# A nanobody against a LytTR domain, mutation by mutation

A glutamate sat among the exposed leucines of the target's strands, a negative charge on an otherwise greasy patch. The target was a LytTR family DNA-binding domain-containing protein from Bacillales, and the binder was a nanobody.

Target sequence: MKVEEKSGKLIVKKRNKIILVNLNEIVYIERTGTNSVINTFVEEIPINITLKELENLLSEDFVRVHRSFIVNKLLLKELNTLNENTYEAVFSEEKTALVNRKLINLIW

Starting nanobody: DVQLQESGGGLVQAGGSLRLSCAASGSIDNFYIMGWWRQAPGKEREFVARILKNGTTFLADSVKGRFTISIDSAENTLALQMNRLKPEDTAVYYCFALDDQRYWGQGTQVTVSS

Computed backbone of the complex, before any changes:
Amino acid sequence: MKVEEKSGKLIVKKRNKIILVNLNEIVYIERTGTNSVINTFVEEIPINITLKELENLLSEDFVRVHRSFIVNKLLLKELNTLNENTYEAVFSEEKTALVNRKLINLIW
Amino acid sequence: DVQLQESGGGLVQAGGSLRLSCAASGSIDNFYIMGWWRQAPGKEREFVARILKNGTTFLADSVKGRFTISIDSAENTLALQMNRLKPEDTAVYYCFALDDQRYWGQGTQVTVSS
Repeated sequence: MKVEEKSGKLIVKKRNKIILVNLNEIVYIERTGTNSVINTFVEEIPINITLKELENLLSEDFVRVHRSFIVNKLLLKELNTLNENTYEAVFSEEKTALVNRKLINLIW
Repeated sequence: DVQLQESGGGLVQAGGSLRLSCAASGSIDNFYIMGWWRQAPGKEREFVARILKNGTTFLADSVKGRFTISIDSAENTLALQMNRLKPEDTAVYYCFALDDQRYWGQGTQVTVSS
């Protein structure tokens, strides 16, 4: 599987298909084990590269705010306090991520 | 690794009630968020409910007023009380938990007959 960015899209090349994802539709990317999952409001796209590798492909609107999450700061709706060090980042009822308090300034 | 195990599913007539439970292998107090999703055959998973560590709850519009999510710290379980069940509530219900990673249970079948 090969992932690259071109003209505001992530291009996910799998063996039998190519998936094109507009960067502006991505709400967050979540670490799952050794891999990552791209989240839009409507779908989840598993990819076999790390969040660290993805940071180099993504626009400045995407910020690594937790060891397990890169978020699109333009699509964030609200933050809910979980404890003194962690917030829930809400994009919809179905799409939530985590934000480390020490990294919250990267969102605004 | 965290393991989650659902229980309490089964067959129930429309209008009836079920209570689902989710047991965790570690302390449930370590999670920031726990909740329930469901998946009907041939459909995508859909959000049902979540509860935050501070006790705040969120429910999908389709289940508000009928379902209640809660944590029993003494029993180390997450619960979903489902009242006034409808045939459209038929699905496999999955428990989830989030600390630094998202964990899913194996699912429990709920079938609501008309």

Every structure and binding outcome here came from prediction, and none was measured. Residues are numbered sequentially along each chain, not by an antibody scheme. Each trial altered the best design so far, called the baseline.

## Trial 1: D to K at position 99

The binder's D99, in CDR3, only grazed target L98. The complex bearing lysine here was predicted to be tighter than the starting one, and it became the baseline.

K99 made just as little contact, but its neighbours gained some: binder L98 met target F69, binder D100 formed a salt bridge with target R31, and binder Q101 hydrogen-bonded to the backbone of target G33. A few contacts went, including an unfavourable approach of binder D61 to target E93. The benefit was probably indirect.

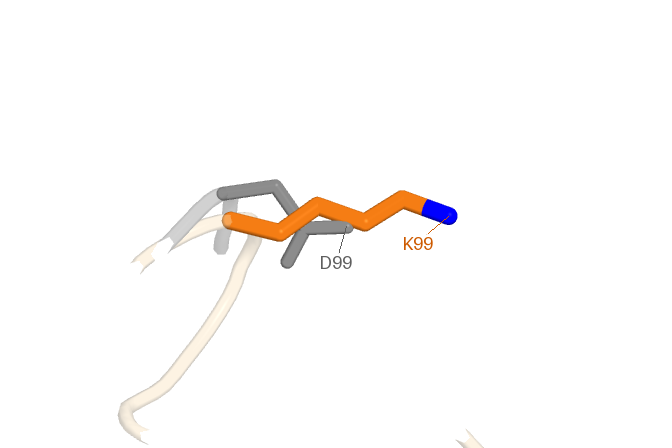
D to K at position 99, with the old side chain gray and the new one orange; target residues, blue in other close-ups, are too distant to appear. Throughout, dashed lines are the polar contacts of just the one model drawn; the description keeps to bonds found in a majority of the models.

## Trial 2: L to Y at position 52

In CDR2, L52 rested against target L82. With tyrosine there, the nanobody was predicted to bind more weakly than the baseline.

Y52 kept that contact and hydrogen-bonded to target E88, while binder R50 lost its salt bridge to the same glutamate. That was plausibly a poor trade.

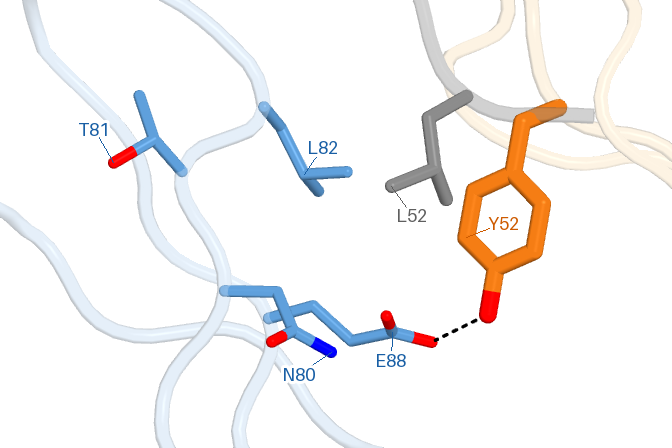
L to Y at position 52, with target N80, T81, L82 and E88.

## Trial 3: L to D at position 98

The binder's L98 lay against F69 and the target's own L98. Aspartate amounted to a large downgrade in predicted binding.

No reliable bound arrangement emerged. A likely reason was the cost of stripping water from a carboxylate to press it against hydrophobic side chains.

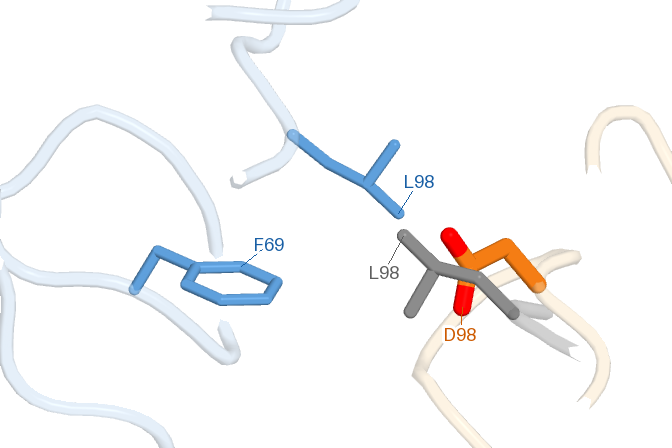
L to D at position 98, with target F69 and L98.

## Trial 4: Y to L at position 32

Y32, in CDR1, covered target L82, T86 and L98. After the change to leucine, predicted affinity was higher, and the mutation was kept.

L32 held the same partners, and binder L52 now reached target N80. A smaller, wholly nonpolar side chain may have fitted this leucine-rich patch better.

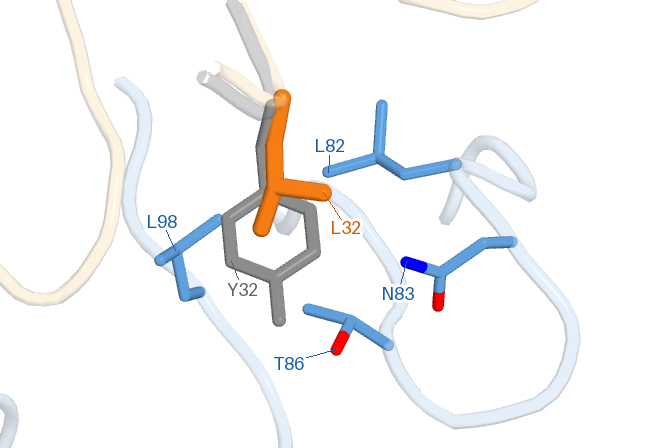
Y to L at position 32, with target L82, N83, T86 and L98.

## Trial 5: Q to R at position 101

The binder's Q101 hydrogen-bonded to the backbone of target G33. When arginine was introduced, the modelled complex was weaker.

R101 merely brushed target R31, G33 and S68, and binder L52 slipped off target N80. Losing the hydrogen bond probably hurt, as may bringing a positive charge near a target arginine.

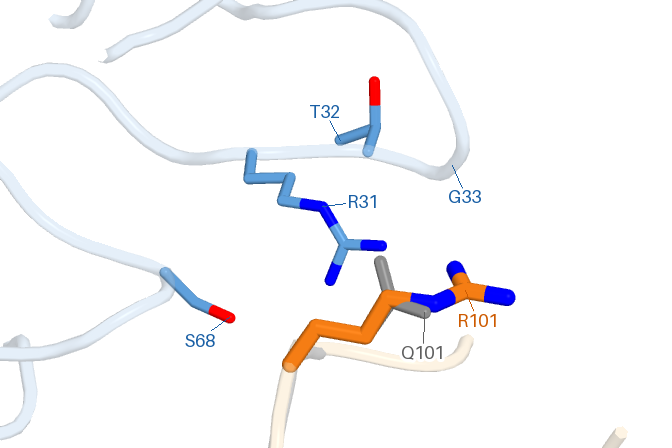
Q to R at position 101, with target R31, T32, G33 and S68.

## Trial 6: R to S at position 50

R50, in CDR2, formed a salt bridge with target E88. The complex with serine in its place was predicted to be far looser than the baseline.

The binder could not be placed with confidence. Short and uncharged, serine presumably could not stand in for the ion pair.

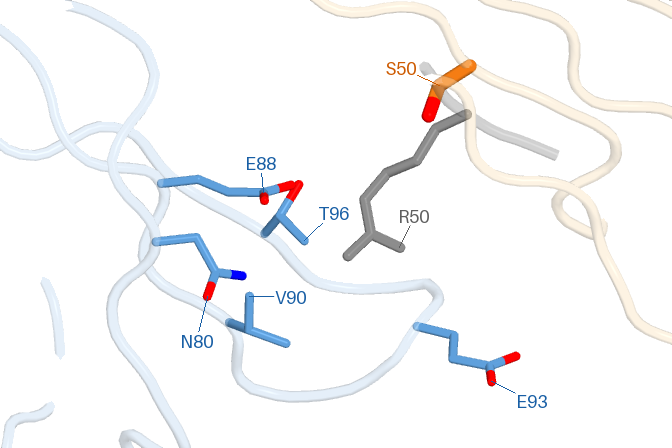
R to S at position 50, with target N80, E88, V90, E93 and T96.

## Trial 7: R to V at position 102

The binder's R102 made a salt bridge with target E30 and hydrogen bonds to the target's Y28 and T96 backbone. The valine variant was predicted to bind much more weakly than the baseline.

Its position on the target was uncertain. Valine's side chain has neither charge nor hydrogen-bond donors, so it probably forfeited that whole network.

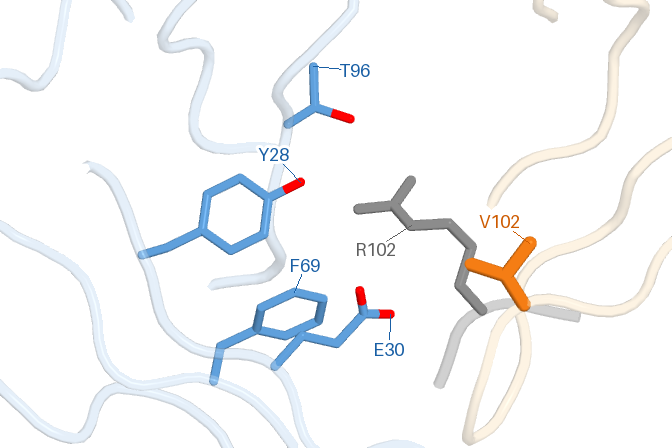
R to V at position 102, with target Y28, E30, F69 and T96.

## Trial 8: R to V at position 50 and D to Y at position 100

Binder R50 paired with target E88, while binder D100 paired with target R31 and R67 and made a backbone hydrogen bond to target S68. Together, the mutations were a severe downgrade to computed binding.

There was no trustworthy complex to inspect. Lost charge pairing was a plausible cause, but the trial could not divide the blame.

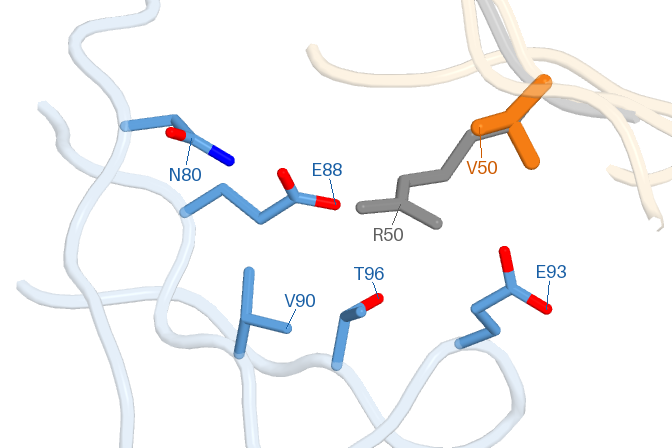
R to V at position 50, laid onto the earlier design's pose, with target E88, V90 and E93 among the neighbours.

## Trial 9: K to I at position 53

K53, in CDR2, hardly reached target L82. After the swap to isoleucine, computed affinity rose, giving a new baseline.

I53 settled against that leucine, although binder L52 lost touch with target N80. Extra hydrophobic cover for target L82 likely outweighed the loss.

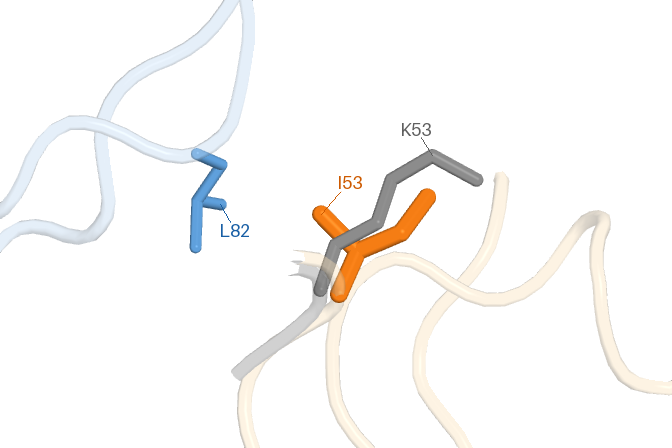
K to I at position 53, with target L82.

## Trial 10: I to V at position 28

I28, in CDR1, had no consistent contact with the target. With valine introduced, the predicted complex was about as tight as before, so the baseline stood.

V28 found no steady partner either, which fitted a conservative change outside the interface.

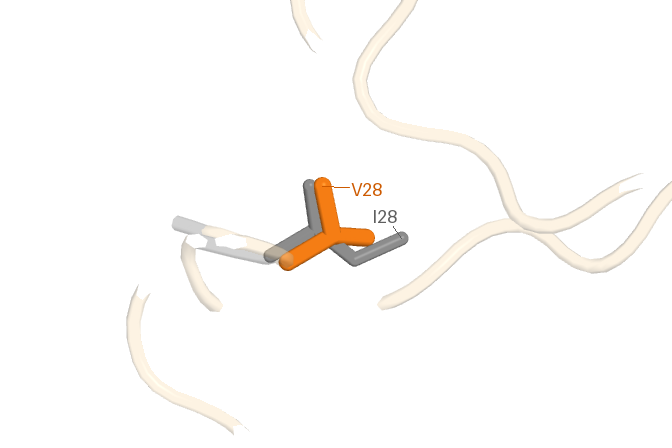
I to V at position 28, with no target residue near enough to draw.

## Trial 11: R to P at position 50

The binder's R50 still formed its salt bridge with target E88. The proline-bearing complex was expected to be much looser than the baseline.

No dependable binding geometry appeared. Proline may have strained the backbone, but the serine result suggested that losing arginine was damaging enough.

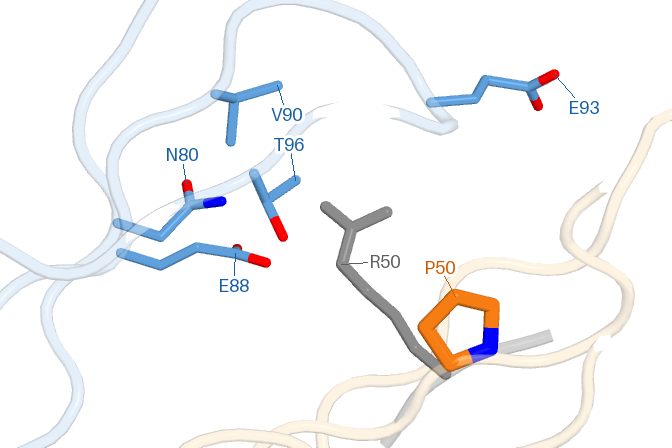
R to P at position 50, laid onto the earlier design's pose, with target N80, E88, V90, E93 and T96.

## Trial 12: L to K at position 52

Binder L52 leaned on target L82. Given lysine instead, the nanobody was predicted to bind far more weakly than the baseline.

K52 kept that contact and gained a salt bridge to target E88. Despite some new packing elsewhere, the binder's L32, I33 and W37 lost their respective contacts with target L82, E88 and E94. The added ion pair apparently did not repay the disturbed fit.

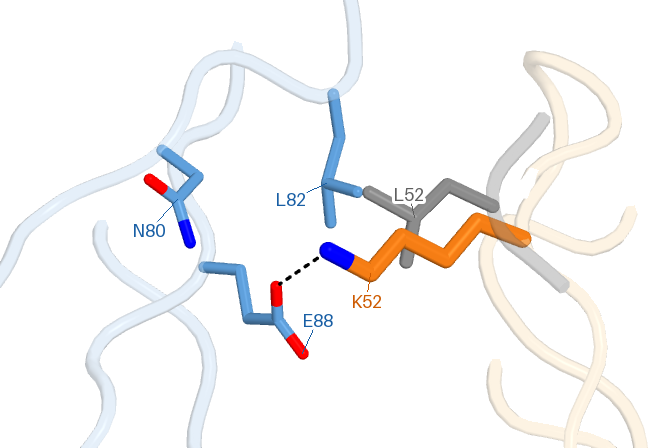
L to K at position 52, with target N80, L82 and E88.

## Trial 13: I to V at position 33

I33, in CDR1, touched target L82 and E88. Valine was roughly neutral for predicted binding and was not adopted.

One carbon smaller, V33 retained only the contact with target L82, suggesting that packing against the glutamate was dispensable here.

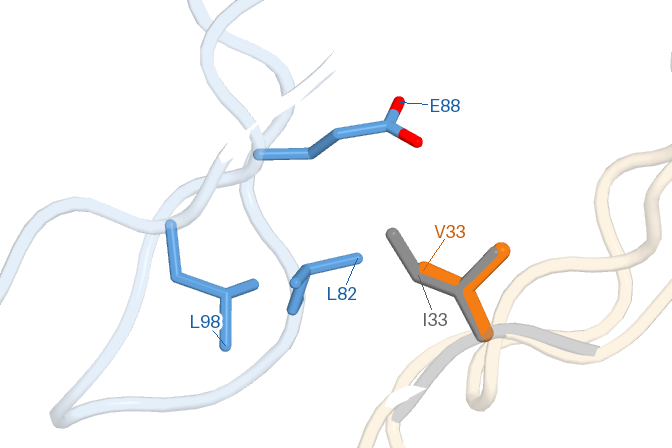
I to V at position 33, with target L82, E88 and L98.

## Trial 14: L to I at position 98

Binder L98 still sat against target F69 and L98. After the change to isoleucine, modelled affinity was about the same, and leucine stayed.

Binder I98 touched target L98 but no longer F69. Set beside the aspartate result, this implied that hydrophobic character mattered more than exact shape.

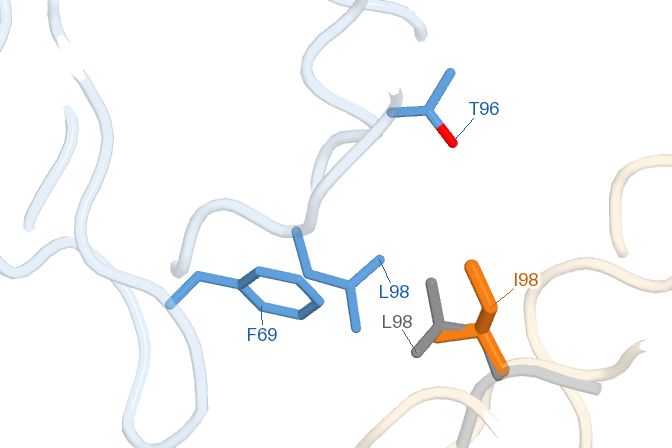
L to I at position 98, with target F69, T96 and L98.

## Trial 15: I to H at position 33

The binder's I33 lay against target L82 and E88. When histidine took its place, the predicted complex was much weaker.

The binder had no convincing placement. Since valine was tolerated, the trouble probably lay in fitting a wider, polar ring into a space suited to aliphatic side chains.

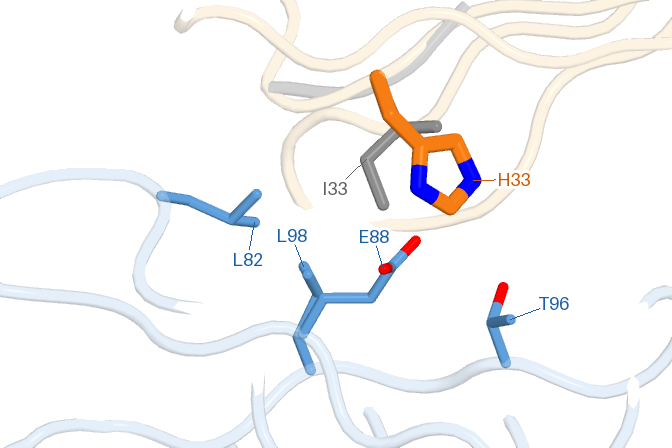
I to H at position 33, with target L82, E88, T96 and L98.

## Trial 16: F to L at position 31 and L to M at position 98

Binder F31 had no lasting target contact, while binder L98 met target F69 and L98. The complex carrying both mutations was predicted to be tighter, and both entered the baseline.

Binder L31 also lacked a steady partner, and M98 touched the same residues as the leucine had. Flexible methionine may have fitted more snugly, but the contacts did not explain the gain, and neither mutation was tested alone.

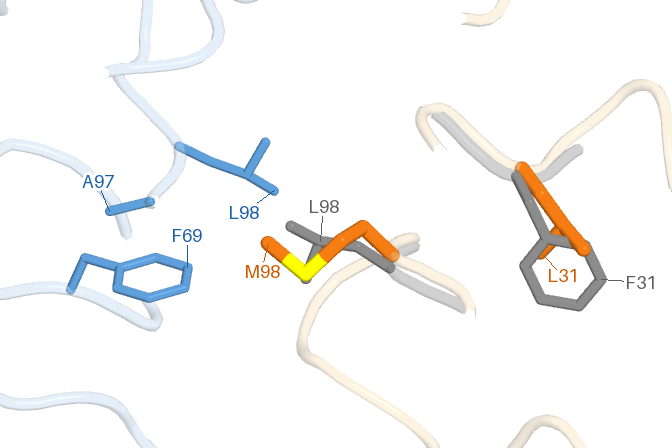
L to M at position 98 and F to L at position 31, with target F69, A97 and L98.

## Trial 17: R to Y at position 50

In the updated baseline, binder R50 remained paired with target E88. The tyrosine variant was computed to bind far more weakly.

Its bound arrangement was unresolved. Bulk and a hydroxyl group were apparently no substitute for arginine's positive charge.

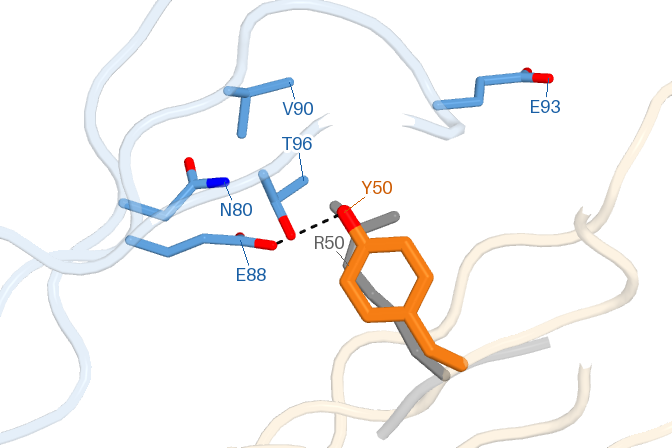
R to Y at position 50, with target N80, E88, V90, E93 and T96.

## Trial 18: L to N at position 52 and D to Y at position 100

Binder L52 touched target L82, and binder D100 by now held only its backbone hydrogen bond to target S68. This pair was a major downgrade to modelled binding.

Both contacts survived. N52 added a hydrogen bond to target E88, Y100 lay against target R67, and binder R50 bonded to the backbone of target E93. These gains did not account for the result. Reduced hydrophobicity at position 52 or the missing negative charge at 100 could each have contributed.

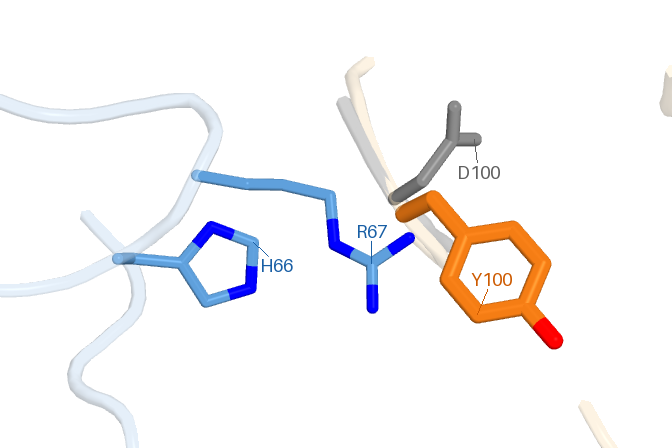
D to Y at position 100, with target H66 and R67.

## Trial 19: R to L at position 50

Binder R50 supplied the salt bridge to target E88. After its replacement by leucine, predicted affinity was far lower.

The complex could not be modelled reliably. Leucine could mimic arginine's hydrocarbon stem but not its charged tip, again pointing to the ion pair.

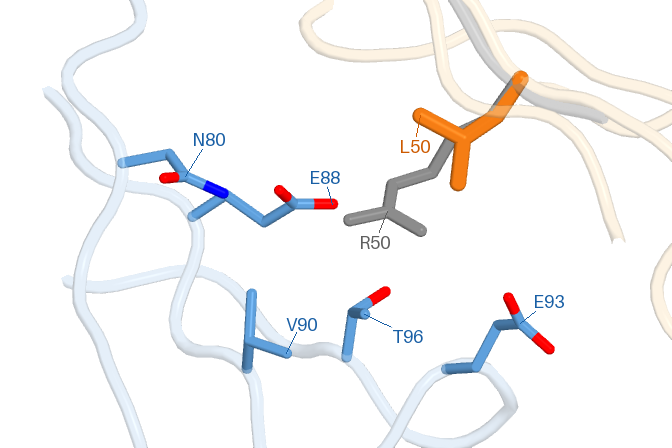
R to L at position 50, laid onto the earlier design's pose, with target N80, E88, V90, E93 and T96.

## The resulting design

The best design carried F to L at position 31, Y to L at position 32, K to I at position 53, L to M at position 98 and D to K at position 99. It was predicted to bind far better than the start, with a confidently modelled interface.

Final sequence: DVQLQESGGGLVQAGGSLRLSCAASGSIDNLLIMGWWRQAPGKEREFVARILINGTTFLADSVKGRFTISIDSAENTLALQMNRLKPEDTAVYYCFAMKDQRYWGQGTQVTVSS

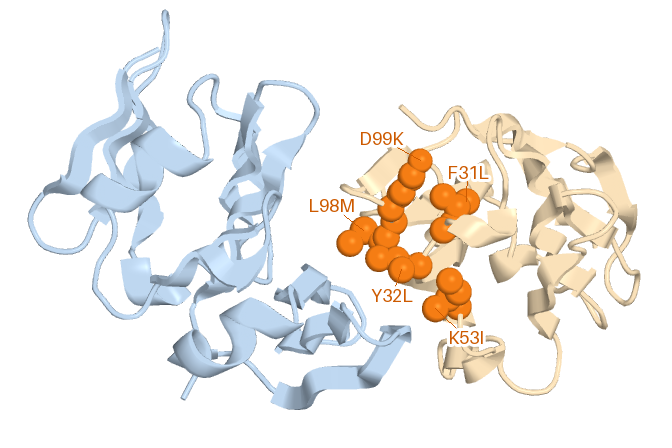
The whole final complex, with the target pale blue, the binder pale orange and side chains that differ from the start as orange spheres.

## What this target wants

The predictions favored two arginine anchors: binder R50 paired with target E88, and binder R102 engaging target E30, Y28 and the T96 backbone. Every replacement tried at either position sharply lowered predicted binding.

They also favored nonpolar, nonaromatic side chains on the hydrophobic patches. The binder's L32, L52, I53 and isoleucine or valine at 33 surrounded target L82, while methionine, leucine or isoleucine at binder position 98 suited the surface around target F69 and L98.

Binder Q101, bonded to the backbone of target G33, was preferred to arginine. Lysine beat aspartate at binder position 99 despite scant contact. The binder's W37, R45, F47 and N54 also met the target but were never varied, and D100 was never changed alone.

The predictions argued against aspartate at binder position 98, histidine at 33 and polar groups at 52. Each replacement at 52 formed a new bond to target E88, yet each design carrying one was predicted to bind more weakly, so an added polar contact was a poor guide to improvement there.